Designing a minibinder against a DUF4440 protein

The target is a DUF4440 domain-containing protein from Bacteroidota.

Target sequence: MRTALPLLALVLLFACQQKQPASTVASSFNLDSVKAHIVKMNQSYSQRFLTNDSMFYVERYCTDAEVLAPNAPAIKGRDSIRKYFYGDGNNTDATIELPTGNIYGSENLVVEEGNYNFPDGKGGSIDRGKFIALWKNEGGKWKLYREIWNTDIAVPVK

Starting binder sequence: MKESEVKEFVFAILKADSREEAERKIEEYKERLEKRHGKDAEIRIYVRLSEVEGKVYAEVNFIVI

All structures and binding effects described here are computed predictions, not measurements.

Round 1 changes Ala12 to Gln in the binder's first strand. Placed in the reference (the best design so far, here the starting one), it is predicted to leave binding about where it was. Ala12 only grazes target Asn90 and Asn91, and Gln grazes Asn90 alone, so the longer side chain finds no firm partner. Ala stays.

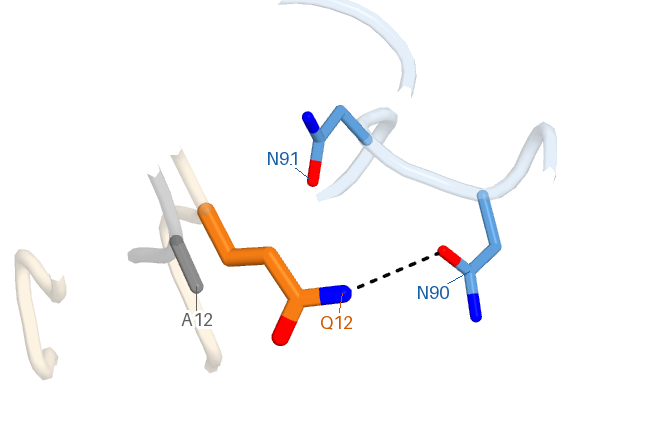
Ala12 to Gln near target Asn90 and Asn91, with the old side chain gray, the new one orange and target residues blue. Here and below, any dashes link polar atoms that lie close in one sampled model; the discussion ignores those that don't recur across predictions.

Round 2 changes Phe9 to Met in the same strand, and it should come out ahead of the reference in predicted binding. Phe lies against target Ala72, Pro73, Ile75 and Tyr84, and Met keeps all but Pro73. Further along, binder Ile13 now pairs its backbone with target Asn91. A flexible hydrophobic side chain may let the strand settle more comfortably. Met9 is carried forward.

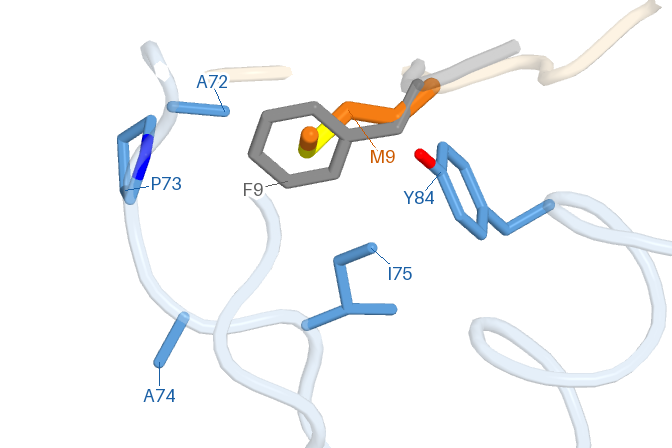
Phe9 to Met beside target Ala72, Pro73, Ile75 and Tyr84.

Round 3 combines Met9 to Phe, Tyr29 to Arg in the helix and Asn61 to Asp in the third strand. Predicted affinity is roughly retained. Phe adds target Ala69 to the contacts Met made. Arg trades hydrogen bonds to target Asp88 and Asn91 for one to Asn90, while Asp keeps the hydrogen bond to target Tyr84 and adds one to Asn71. Gains and losses may cancel, and the reference stands.

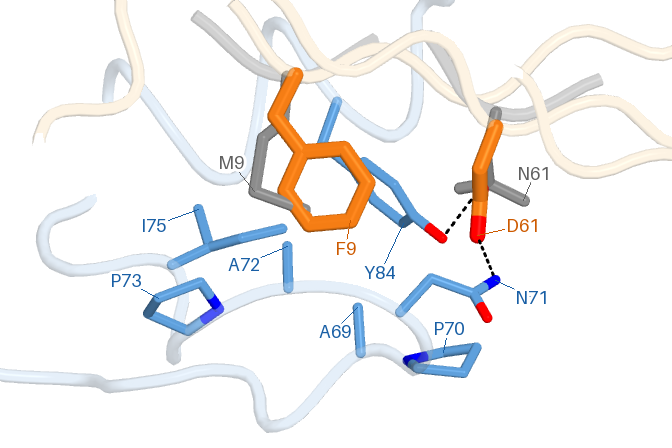
Met9 to Phe and Asn61 to Asp around target Ala69, Asn71, Ala72 and Tyr84.

In round 4, the binder bearing Phe11 to Ala and Tyr29 to Glu is predicted to bind far worse than the reference. No reliable bound arrangement emerges, so only the old contacts can guide us. The Phe11 ring rests on target Tyr84 and Phe118, which Ala is too small to reproduce, and Glu would put negative charge near target Asp88. Either could be responsible, and both are dropped.

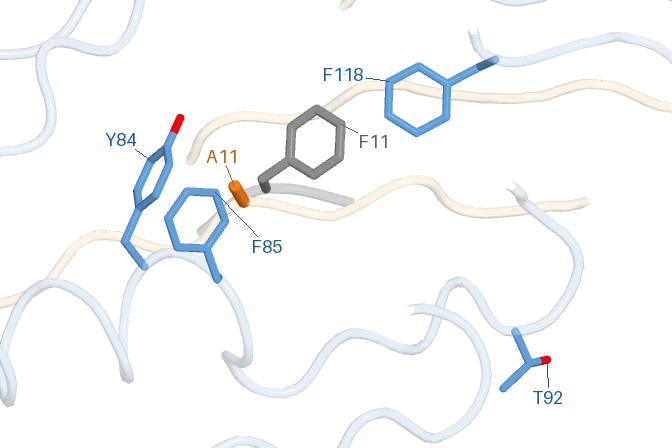
Phe11 to Ala with target Tyr84, Phe85, Thr92 and Phe118.

Round 5 places Tyr57 to Val in the third strand, which shifts predicted binding unfavorably. Both side chains touch target Ile126, but Val presumably covers less of it than a ring does. Binder Ile13 also loses its backbone pairing with target Asn91. Tyr stays.

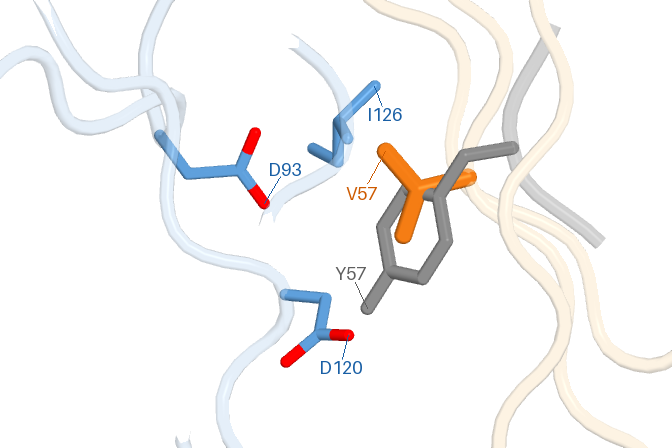
Tyr57 to Val near target Asp93, Asp120 and Ile126.

Round 6 tests Val10 to Ser with Glu59 to His, and the pair should bind less well than the reference. Position 10, in the first strand, has only glancing contacts either way. In the third strand, His removes a like-charge pairing with target Asp127 and reaches Ile126, which looks helpful. However, the helix loses a hydrogen bond to target Asn91 and a salt bridge to Asp88. The cause is unclear, and neither change is kept.

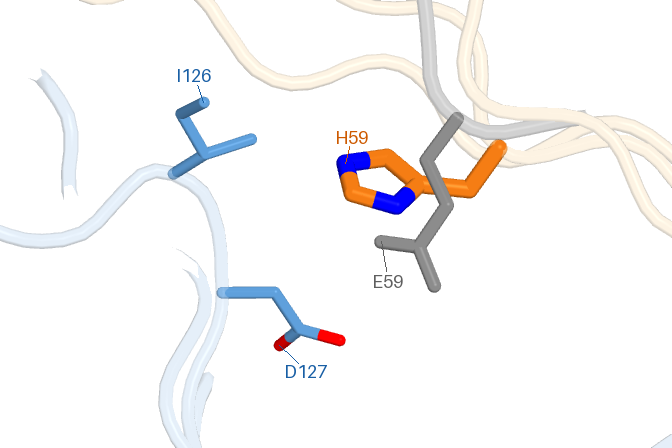
Glu59 to His beside target Ile126 and Asp127.

Round 7 makes Phe11 to Tyr and Leu14 to Tyr, both in the first strand, and predicted affinity is diminished. Tyr11 holds on to target Tyr84 but loses Phe118 and the backbone hydrogen bond to Asn91. Position 14 remains peripheral. The added hydroxyl at 11 may suit this aromatic site poorly, though the pair does not isolate it. The reference is unchanged.

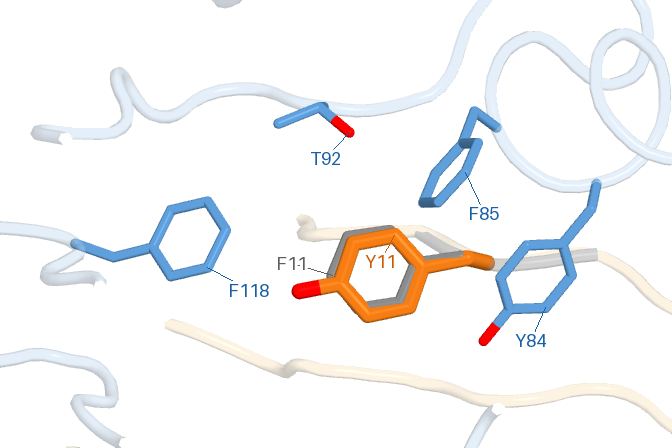
Phe11 to Tyr among target Tyr84, Phe85, Thr92 and Phe118.

In round 8, the binder bearing Arg19 to Glu and Tyr46 to Gln is predicted to outperform the reference. Helix position 19 has no lasting contact with the target in either form. In the second strand, Tyr46 simply leans on target Asn71, whereas Gln hydrogen bonds to its backbone. An amide suits an exposed loop backbone and is the likelier explanation, but an indirect effect of Glu19 remains possible. Both are carried forward.

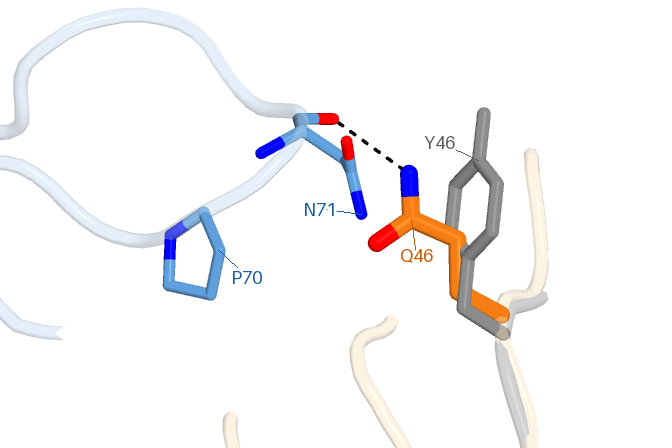
Tyr46 to Gln next to target Pro70 and Asn71.

Round 9 introduces Glu3 to Asp and Asn61 to Leu, which are predicted to weaken binding sharply. Position 3, in the N-terminal loop, stays clear of the target. Asn61 packs against target Tyr84 and hydrogen bonds to it, whereas Leu, similar in size but nonpolar, merely brushes it. The missing polar contact is the likely cost. Both changes are discarded.

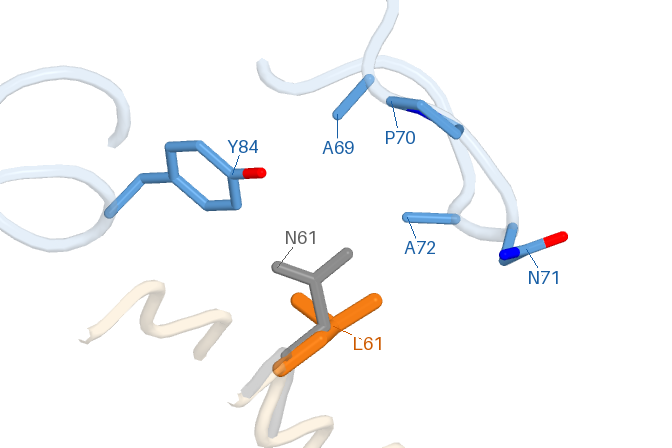
Asn61 to Leu near target Pro70, Asn71, Ala72 and Tyr84.

Round 10 tests Met9 to Trp alone, and it should fall far behind the reference in predicted binding. Trp keeps target Ala72, Ile75 and Tyr84 and adds Ala69, yet binder Asn61 stops packing against Tyr84. A site that prefers Met and tolerates Phe is probably crowded by the double ring, so touching more residues need not help. Met stays.

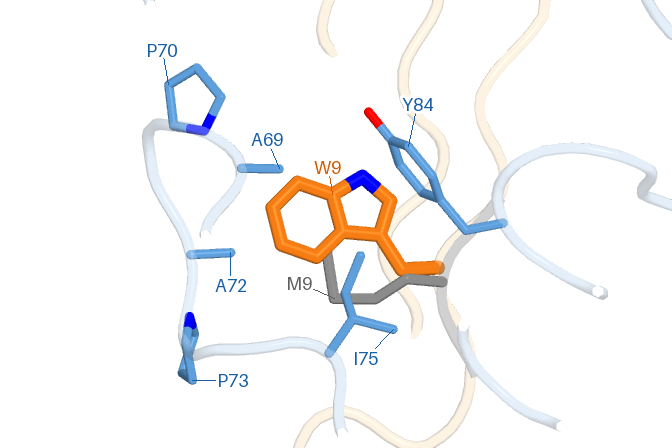
Met9 to Trp among target Ala69, Ala72, Ile75 and Tyr84.

Round 11 combines Met9 to Trp, Tyr29 to Gln and Asn61 to Trp. Predicted affinity is greatly diminished. Trp9 loses target Ala72, Gln29 exchanges target Asn91 for Asn90, and Trp61 spreads onto target Pro70 and Asn71 while still hydrogen bonding to Tyr84. Binder Phe11 also loses target Phe118. Trp9 is already costly alone, so we learn little about the other two, and none is kept.

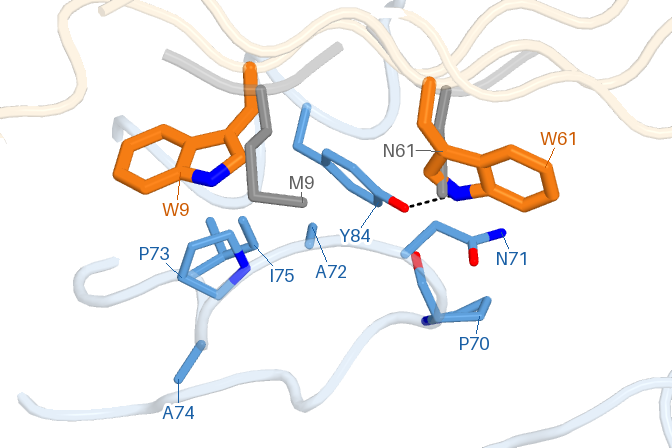
Met9 to Trp and Asn61 to Trp around target Pro70, Asn71, Ile75 and Tyr84.

In round 12, the binder bearing Val52 to Ile and Asn61 to Phe is predicted to underperform the reference by a wide margin. Ile, in the second strand, touches target Asp120 just as Val does. Phe61 cannot keep the hydrogen bond to target Tyr84, and binder Gln46 loses its bond to target Asn71. As with Leu, a nonpolar residue at 61 is the likely problem. The reference stands.

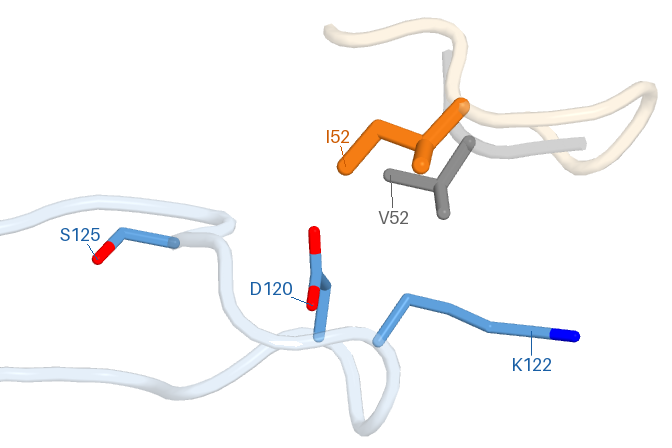
Val52 to Ile near target Asp120, Lys122 and Ser125.

Round 13 places Leu14 to Asn and Ile63 to Phe in the reference, with a large unfavorable shift in predicted binding. Asn14 gains a hydrogen bond to the backbone of target Asn91, and Phe63, in the third strand, sits on target Ala72 as Ile did. Binder Arg48 loses target Ile153, but the contacts do not explain so large a drop. Neither change is kept.

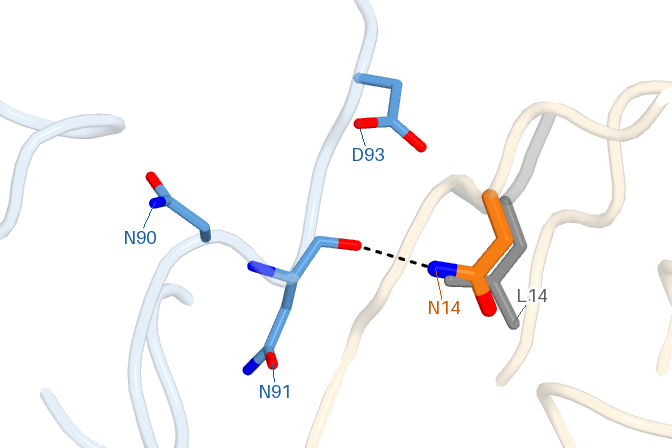
Leu14 to Asn beside target Asn90, Asn91 and Asp93.

Round 14 tests Val10 to Ala with Tyr29 to Arg, which should trail the reference in predicted binding. Position 10 stays at the fringe of the interface. Tyr29 both packs against and hydrogen bonds to target Asp88 and Asn91, whereas Arg only rests on Asn90. That loss may matter, although Arg was tolerated alongside other changes in round 3. The reference is retained.

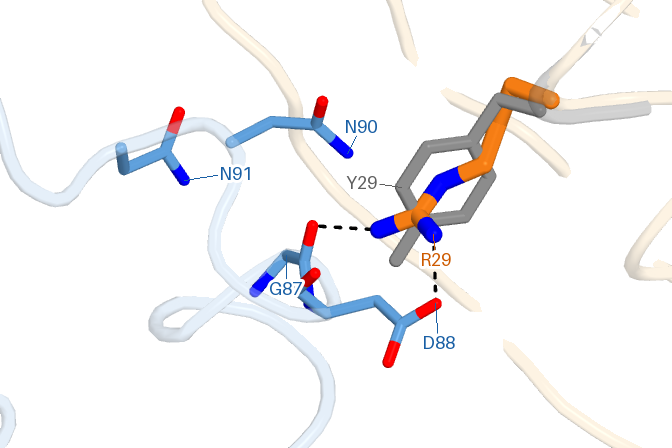
Tyr29 to Arg near target Asp88, Asn90 and Asn91.

Round 15 combines Val10 to Ala, Ser50 to Val and Asn61 to Gln, and predicted affinity improves. Ala10 again makes little contact. In the second strand, Val50 packs against target Ile126, which Ser hardly reached. Gln61 preserves the contacts with target Tyr84, and its extra length adds a hydrogen bond to the backbone of Pro70. Both gains are chemically sensible, but the credit cannot be divided. All three are carried forward, and the presence of Ala10 here points toward Arg29 as the liability in round 14.

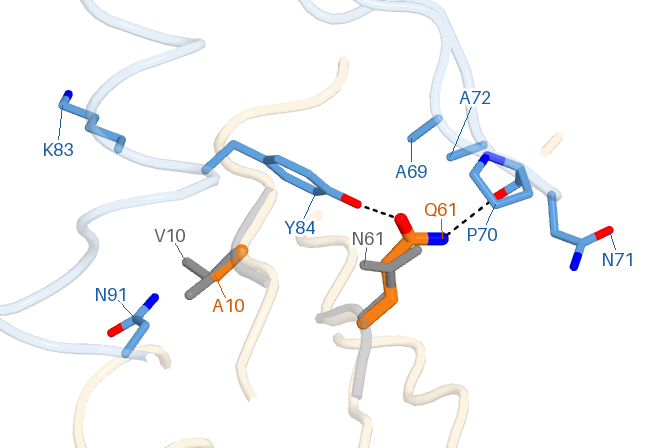
Asn61 to Gln and Val10 to Ala with target Pro70, Lys83, Tyr84 and Asn91.

In round 16, the binder bearing Glu53 to Asp and Tyr57 to Trp is predicted to perform much like the reference. In its loop, Asp53 preserves the salt bridge to target Lys122. Trp57 keeps target Ile126 and adds Asp93 and Ala94 without evident benefit. Taken with Val in round 5, this suggests that position 57 needs a ring but gains little from a bigger one. Neither change is adopted.

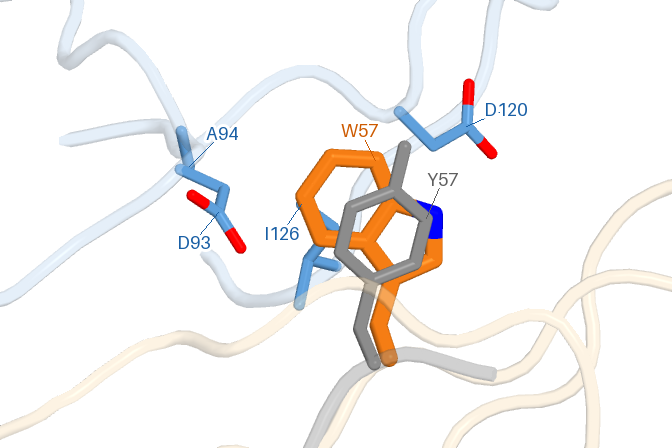
Tyr57 to Trp near target Asp93, Ala94 and Ile126.

Round 17 introduces Ala12 to Arg and, in the helix, Arg36 to Lys, leaving predicted binding about the same. Where Ala touched target Asn91, Arg12 hydrogen bonds to the backbone of target Tyr84, Tyr86 and Asn90. Lys36, however, gives up the salt bridge to target Asp88 and lies near the like-charged Lys83. These effects may offset each other, and the reference stands.

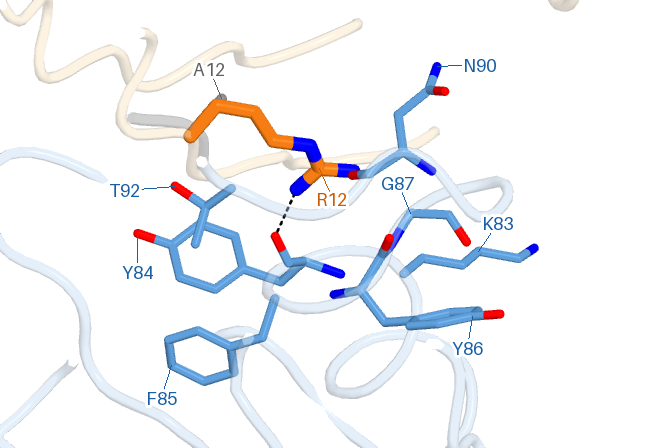
Ala12 to Arg with target Tyr84, Tyr86 and Asn90.

The best design overall is the one from round 15, carrying Phe9 to Met, Val10 to Ala, Arg19 to Glu, Tyr46 to Gln, Ser50 to Val and Asn61 to Gln. It is predicted to bind far better than the starting binder, with a confidently modelled interface.

Final binder sequence: MKESEVKEMAFAILKADSEEEAERKIEEYKERLEKRHGKDAEIRIQVRLVEVEGKVYAEVQFIVI

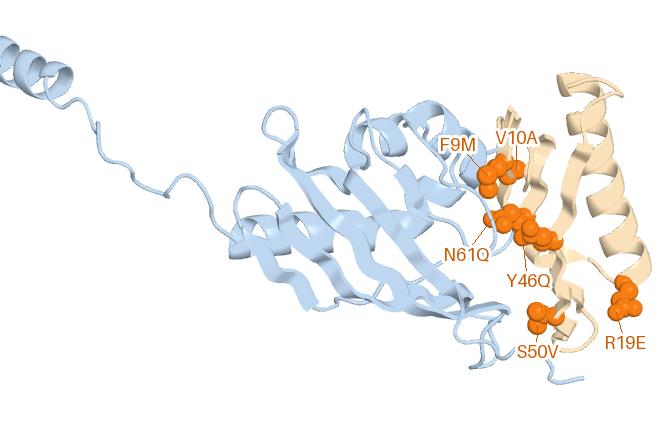
The final complex, with the target pale blue, the binder pale orange and side chains that differ from the start as orange spheres.

The predictions favor a binder whose first strand pairs its backbone, through positions 11 and 13, with target Tyr84, Asn91 and Asp93. On that strand they favor flexible, hydrophobic Met at 9 against target Ala72, Ile75 and Tyr84, and Phe at 11 against target Tyr84 and Phe118. The target's Pro70 and Asn71 backbone appears to suit amides, with Gln at binder positions 46 and 61, the latter also bonding to target Tyr84. Target Ile126 is well served by Val at 50 and an aromatic ring at 57.

Around this core, the favored design keeps Tyr29 on target Asn91 and pairs opposite charges: binder Arg32 and Arg36 with target Asp88, Arg48 with target Asp127, and an acidic residue at 53 with target Lys122. The predictions argue most directly against Trp at 9 and Val at 57. From combined changes, they also caution against nonpolar residues at 61 and against replacing Phe11 or Tyr29.